User: The target is a BPSL0067 family protein from Rhodospirillales. Where does this 93-residue minibinder sit on it?

Target: MAKVIAGNTQVGESSECVALVKHLAPEVGRAADWQEGPPIRDFGVPPLERGTPIATFKNGRYPNKSSGNHAAIFLEYGVHDGQRGIWVFDQSKNDPPQKTFKQFPGRAEHYSVIKRK

Starting binder: SLDDLSDREVALRFARIFLLRPESEFNAFMRKNWKKLEKRFKKVAKKYGKDVEKYIEEVENADPDFDYDDAFNKLPIKAKVAVMRELLKVHDQ

In silico complex, binder last:
């Protein structure tokens, strides 16, 4: 049964993050059609514009499984609590979408730009 | 009406209008509309307490280099969404 939180209906795990990306960047199409683009690396590589859709990939594709994958909207490279990383707009389980930080190392380098085939 | 939107719908609309555009546009909007926003945020503070009160004070004392986005993002998520609703209401006027 879906858990209701603060005016949002929780539908499922990774489906919320995919739905967010498709809403804000509809040109990327269905997650099943996403292809892995350039990986995000430390020190601002590659240069990216605010609003770029990004995701974690496995073997060049976005997995059709409930865990181990995530999608977000890139906002900027930055520093938070002394760690370099990326600011993104995404949605975690049980919360409304918000700006969050993914640090290097450990989180940010797992993301690549979404390309559509 | 904005009052009929879920927290998710509010956050998505906020992102489209403010987060996906240059930060200078948000900062200019805050400065231009502060008189209206302050009144609205004081009502939000009645429900969400000292975190929103601190935010109001920080904006009132802001210099031209103040990072409105950083201060906003430090708010607890429920307070943040409540503030987003008021920002959107003023934006839509």
């Amino acid at each position: 049964m879906a858990k209701v939180i603060a005016g949002n209906t929780q539908v499922g795990e990774s489906s919320e993050c995919v739905a967010l990306v498709k809403h804000l960047a509809p040109e990327v199409g269905r997650a099943a059609d996403w292809q892995e683009g350039p990986p995000i690396r430390d020190f601002g590589v590659p240069p990216l514009e605010r609003g770029t859709p990004i995701a974690t990939f496995k073997n060049g594709r976005y997995p059709n499984k409930s865990s181990g994958n995530h999608a977000a909207i890139f906002l900027e490279y930055g520093v938070h609590d002394g760690q370099r990383g990326i600011w993104v707009f995404d949605q975690s389980k049980n919360d409304p979408p918000q700006k969050t930080f993914k640090q290097f190392p450990g989180r940010a380098e797992h993301y690549s730009v979404i390309k559509r085939k | 009406s904005l009052d009929d939107l879920s927290d998710r719908e509010v956050a998505l609309r906020f992102a489209r209008i403010f987060l996906l555009r240059p930060e200078s546009e948000f900062n200019a909007f805050m400065r231009k509309n502060w008189k209206k926003l302050e009144k609205r945020f004081k009502k939000v503070a009645k429900k969400y307490g000292k975190d929103v009160e601190k935010y109001i004070e920080e904006v009132e004392n802001a210099d031209p280099d103040f990072d409105y986005d950083d201060a906003f993002n430090k708010l607890p998520i429920k307070a943040k969404v409540a503030v987003m609703r008021e920002l959107l209401k003023v934006h839509d006027q």

Expert: The site includes the target's loop from Gln91 to Pro97, strand residues Phe89, Gln98 and Lys99, helical His23 and Leu24, and Arg50 in another loop. The binder's first helix supplies most contacts, helped by its fourth and fifth. All structures and binding effects here are computed, not measured.

User: What does alanine 15 to glycine do?

Expert: Ala15, in the first helix, rests against target Phe89. The substitution comes out ahead in the prediction and becomes the template. Gly15 only grazes Phe89, and a few packing contacts disappear elsewhere, but binder Arg8 gains hydrogen bonds to the target backbone at Ser92, Lys93 and Asp95. Removing the methyl group may let the helix settle differently.

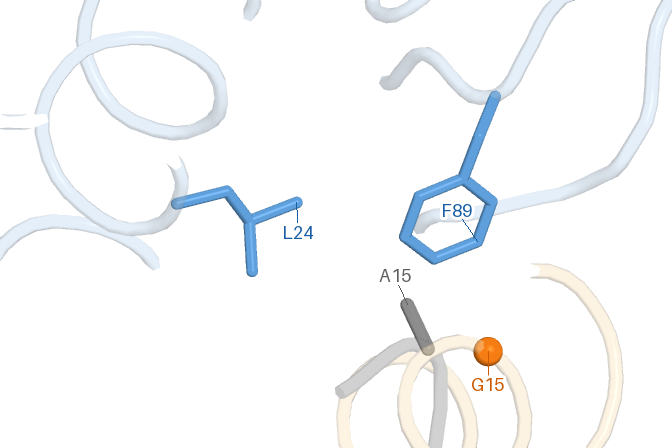
Alanine 15 to glycine near target Leu24 and Phe89, with the old side chain gray, the new orange and target residues blue. Here and below, any dashes link polar atoms that lie close in one sampled model; some don't hold up in repeat predictions, and the text doesn't count them.

User: And arginine 8 to alanine?

Expert: Besides those backbone bonds, Arg8 hydrogen-bonds to target Gln91 and lies against Ala6, Pro96 and Pro97. The variant is a poorer predicted binder. Alanine merely brushes the prolines, and the lost hydrogen bonds probably account for the drop.

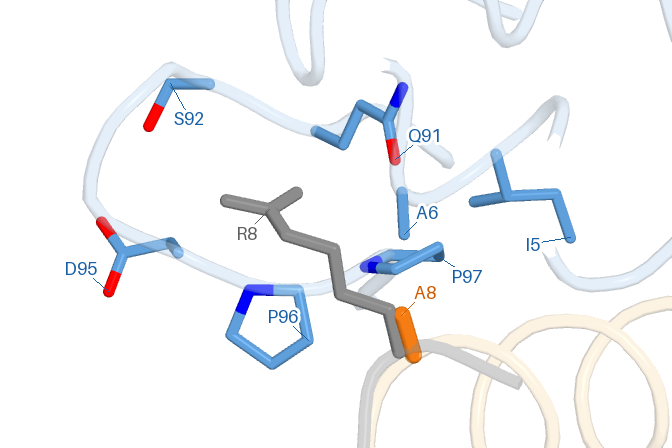
Arginine 8 to alanine, with target Gln91, Pro96 and Pro97.

User: What about arginine 8 to lysine, leucine 20 to glutamine, arginine 21 to glutamate and isoleucine 77 to leucine together?

Expert: Arg8 holds the target loop, Leu20 meets target Leu24, Arg21 skims target Arg50, and Ile77 leans on target Pro96. This step comes out far behind in the prediction, with no reliable placement of the binder. No single substitution can be blamed.

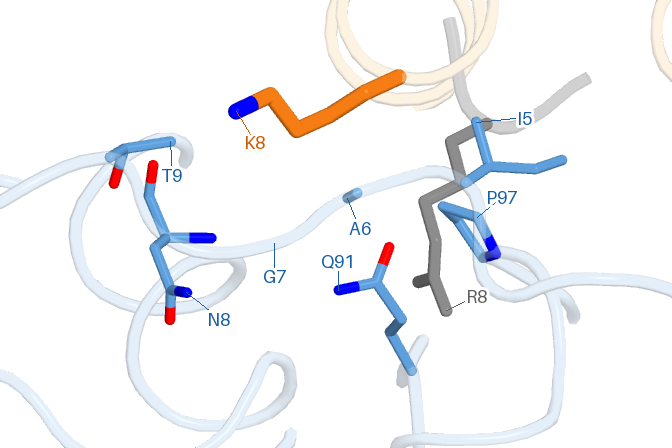
Arginine 8 to lysine, with target Ile5, Gln91 and Pro97.

User: How does arginine 8 to serine fare?

Expert: This again replaces the side chain bonded to target Gln91 and the nearby backbone, and it is disfavored by the calculation. Serine lightly touches target Ile5, Pro96 and Pro97, while binder Arg16 gains a hydrogen bond to target His23. Though polar, serine seems too short to bridge the loop.

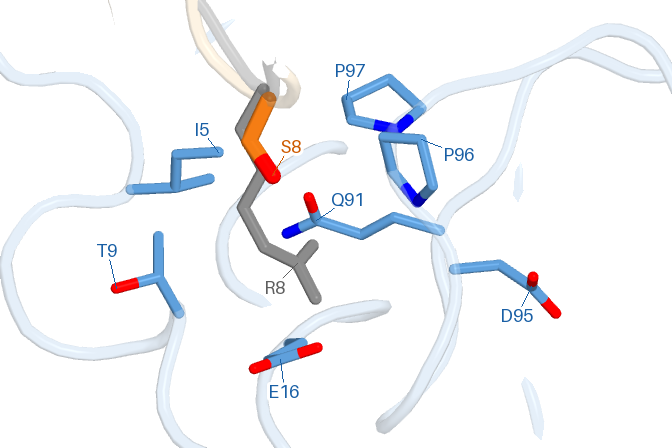
Arginine 8 to serine, beside target Ile5, Pro96 and Pro97.

User: Leucine 20 to aspartate?

Expert: Binder Leu20 sits in the loop after the first helix, against target Leu24. The variant is predicted to bind far worse, and its position is uncertain. A charged carboxylate is probably costly on this largely nonpolar patch.

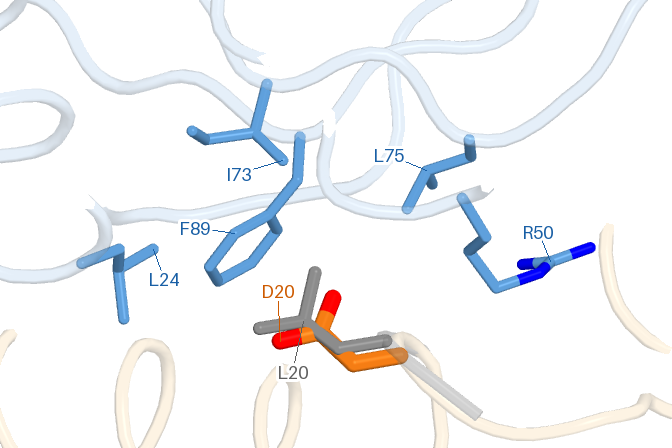
Leucine 20 to aspartate, overlaid on the template's pose near target Leu24, Arg50 and Phe89.

User: What happens with alanine 11 to phenylalanine?

Expert: Ala11, in the first helix, contacts target Pro97. The prediction is about level, so the template stays. The ring reaches target Pro96, Pro97 and Gln98. Binder Leu12 trades target Leu24 for Phe89 and Pro97, and binder Asn73 leaves target Lys99, so gains and losses may cancel.

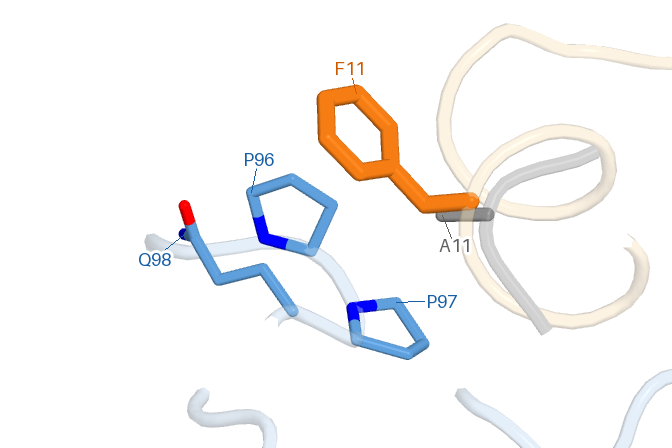
Alanine 11 to phenylalanine, with target Pro96, Pro97 and Gln98.

User: And aspartate 63 to proline?

Expert: Asp63 lies in a binder loop with no lasting target contact. The substitution is favored by the calculation and joins Gly15 in the template. Proline makes no lasting contact either, so contacts do not explain the gain; it might stiffen the loop.

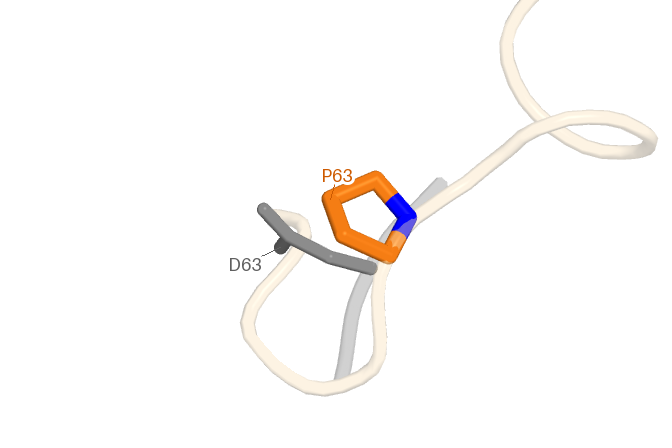
Aspartate 63 to proline, with no target residue near enough to draw.

User: What does arginine 8 to alanine do on this template?

Expert: Arg8 retains its hydrogen bonds to the target loop and rests on target Ile5, Pro96 and Pro97. Alanine again comes out behind in the prediction. It scarcely reaches those three residues, and binder Glu9 loses its packing against target Ile5. Arginine's reach and hydrogen bonding still appear important.

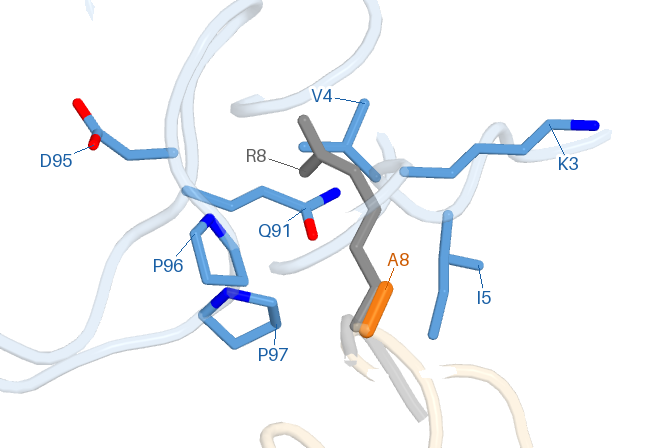
Arginine 8 to alanine, near target Ile5, Gln91 and Asp95.

User: Glutamate 9 to tyrosine?

Expert: Glu9, in the first helix, hydrogen-bonds to the backbone of target Ala2 and nestles against Ala2 and Ile5. The variant is a far poorer predicted binder, with no dependable arrangement on the target. The bulky ring may be unable to replace the carboxylate's bond.

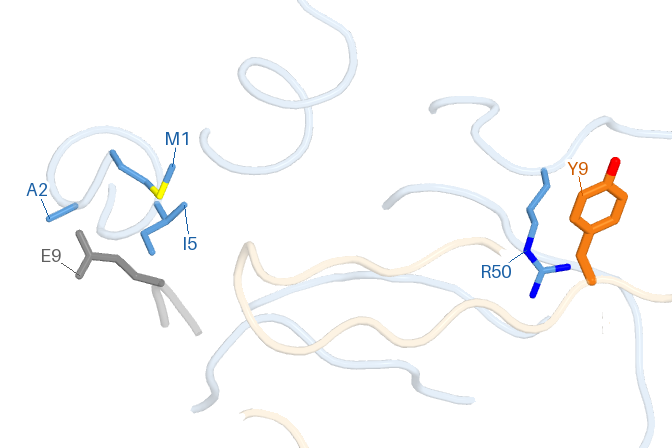
Glutamate 9 to tyrosine, overlaid on the template's pose near target Met1, Ala2 and Ile5.

User: How about leucine 12 to tryptophan, arginine 16 to isoleucine, leucine 19 to aspartate and leucine 20 to isoleucine?

Expert: Leu12 touches target Ile5, His23 and Leu24, and binder Arg16 and Leu20 also meet Leu24. Leu19 lies against target Phe89 and Lys99, its backbone bonded to target Arg50. The calculation strongly disfavors this step and leaves the docking unresolved. Crowding at 12 or buried charge at 19 could contribute, but neither is isolated.

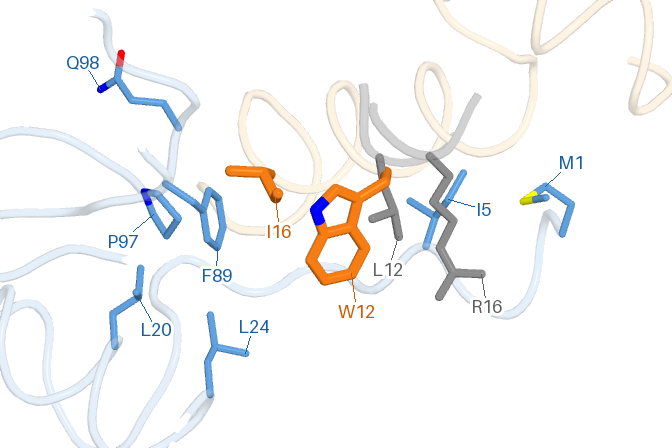
Leucine 12 to tryptophan and arginine 16 to isoleucine, with target Ile5, Leu24 and Phe89.

User: And alanine 11 to serine, leucine 20 to lysine, arginine 21 to tyrosine and asparagine 73 to histidine?

Expert: In that order, the old residues touch target Pro97, Leu24, Arg50 (faintly) and Lys99. The combination is predicted to bind much worse, and no trustworthy complex emerges. Charge at 20 is a plausible cause, given the aspartate result, though the other substitutions may matter.

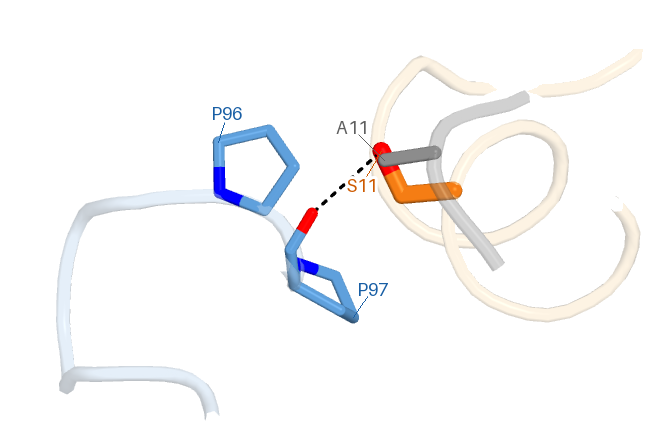
Alanine 11 to serine, beside target Pro96 and Pro97.

User: What of arginine 8 to phenylalanine, glycine 15 to alanine, arginine 16 to glutamate and leucine 19 to methionine?

Expert: Arg8 grips the target loop, Gly15 grazes target Phe89, Arg16 meets target Leu24, and Leu19 contacts target Arg50, Phe89 and Lys99. This set falls far behind in the prediction, without a clear binding orientation. Phenylalanine cannot supply arginine's hydrogen bonds, which may be part of the reason.

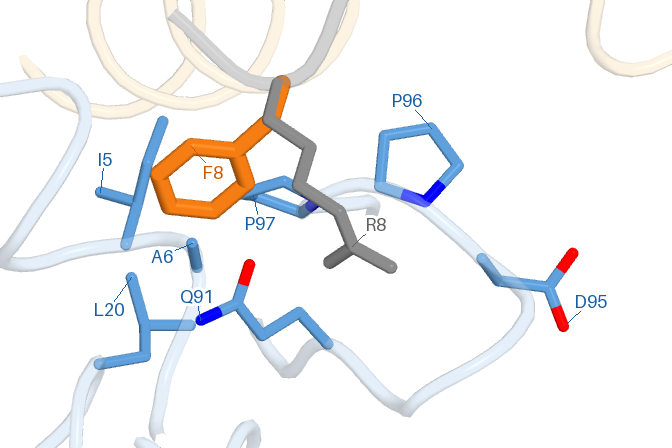
Arginine 8 to phenylalanine, overlaid on the template's pose near target Gln91, Asp95 and Pro97.

User: What of arginine 16 to glutamate, leucine 19 to isoleucine, aspartate 67 to serine and lysine 74 to alanine?

Expert: Arg16 and Leu19 have the contacts just described, while loop residue Asp67 and fourth-helix Lys74 have no persistent ones. The result is a better predicted binder, and all four substitutions enter the template.

Glu16 hydrogen-bonds to target His23 while still touching Leu24, and Ile19 adds target Leu75 to leucine's contacts. Ser67 and Ala74 stay off the interface. Binder Leu20 gains packing against target Phe89 and a bond from its backbone to target Arg50, while binder Leu12 loses target Leu24. A snugger fit at the helix's end may explain the gain, but credit belongs to the set.

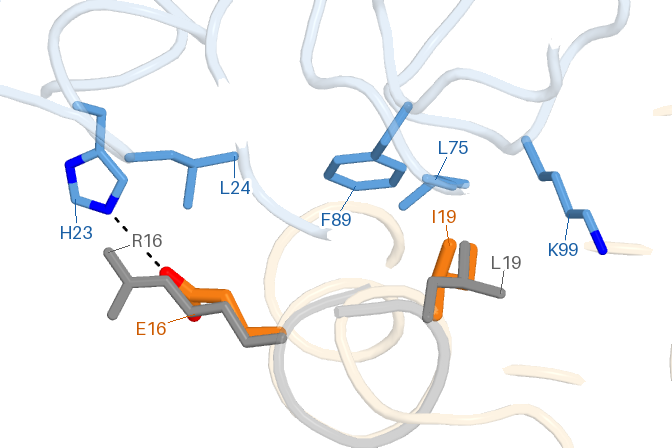
Leucine 19 to isoleucine and arginine 16 to glutamate, with target His23, Leu24, Leu75 and Phe89.

User: Isoleucine 77 to valine?

Expert: Ile77, in the fifth helix, rests on target Pro96. Predicted binding is essentially unchanged, and the template keeps isoleucine. Valine preserves the contact, suggesting the extra carbon adds little.

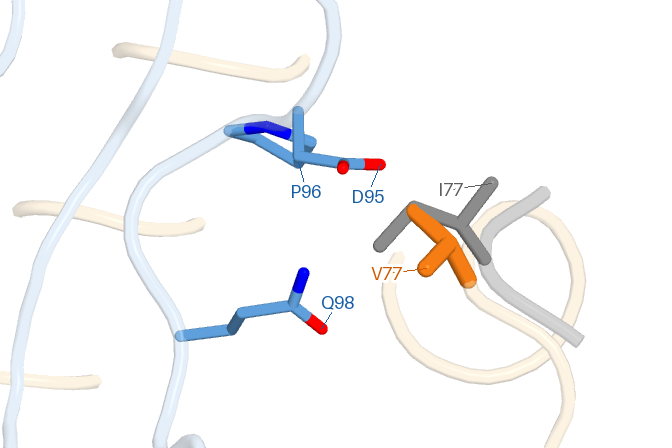
Isoleucine 77 to valine, near target Asp95, Pro96 and Gln98.

User: Aspartate 70 to leucine?

Expert: Asp70, in the fourth helix, makes no consistent target contact. The variant roughly ties in the prediction and is not carried forward. Leucine reaches target Trp87, but that contact may be too peripheral to help.

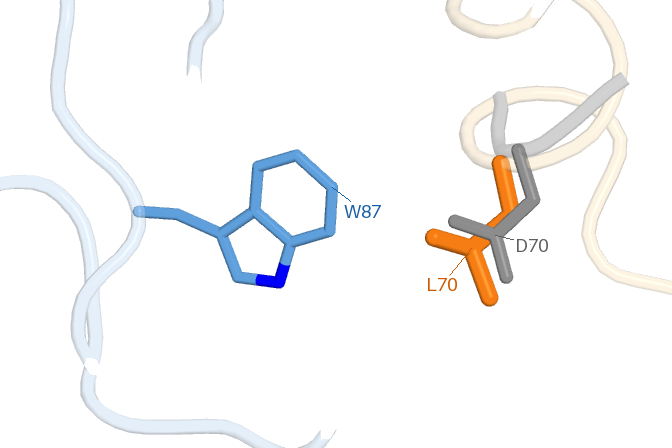
Aspartate 70 to leucine, with target Trp87.

User: And leucine 20 to proline?

Expert: Binder Leu20 now lies against target Leu24 and Phe89, its backbone bonded to target Arg50. Proline is heavily disfavored by the calculation, which cannot place the binder with confidence. Its ring probably distorts the backbone while giving up leucine's packing.

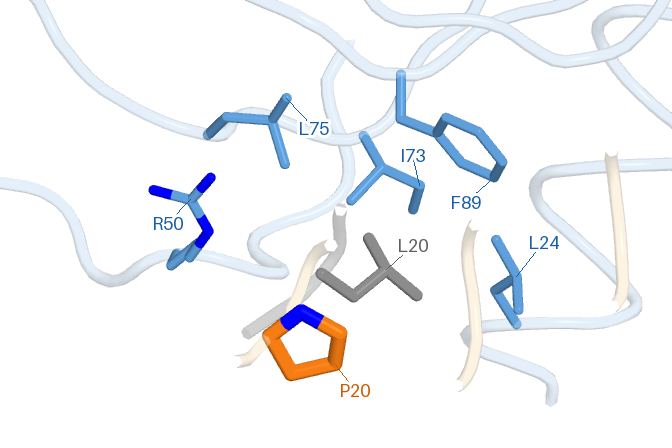
Leucine 20 to proline, overlaid on the template's pose near target Leu24, Arg50 and Phe89.

User: Which design is best overall?

Expert: The template carrying Gly15, Glu16, Ile19, Pro63, Ser67 and Ala74 is predicted to bind far better than the start, with a confidently modelled interface.

Final binder: SLDDLSDREVALRFGEIFILRPESEFNAFMRKNWKKLEKRFKKVAKKYGKDVEKYIEEVENAPPDFSYDDAFNALPIKAKVAVMRELLKVHDQ

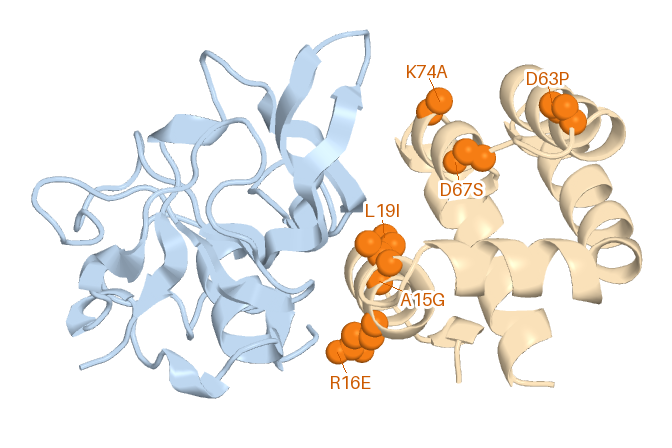
The whole final complex, with the target pale blue, the binder pale orange and side chains that differ from the start as orange spheres.

User: What does this target want from a binder?

Expert: The predictions favor arginine at binder position 8, bonding to target Gln91 and the adjoining backbone, and glutamate at 9, bonding to target Ala2. They favor leucine at 20 against target Leu24 and Phe89, glycine over alanine at 15, and proline at 63, away from the interface. Glutamate at 16 by target His23 and isoleucine at 19 by target Leu75 are favored as part of a group. Binder Asp69 forms a salt bridge with target Lys99, and binder Lys80 a hydrogen bond with target Gln98, though neither is varied.

Phenylalanine at 11, leucine at 70 and valine at 77 are tolerated without predicted gain. The calculations argue against short side chains at 8, tyrosine at 9, and aspartate or proline at 20.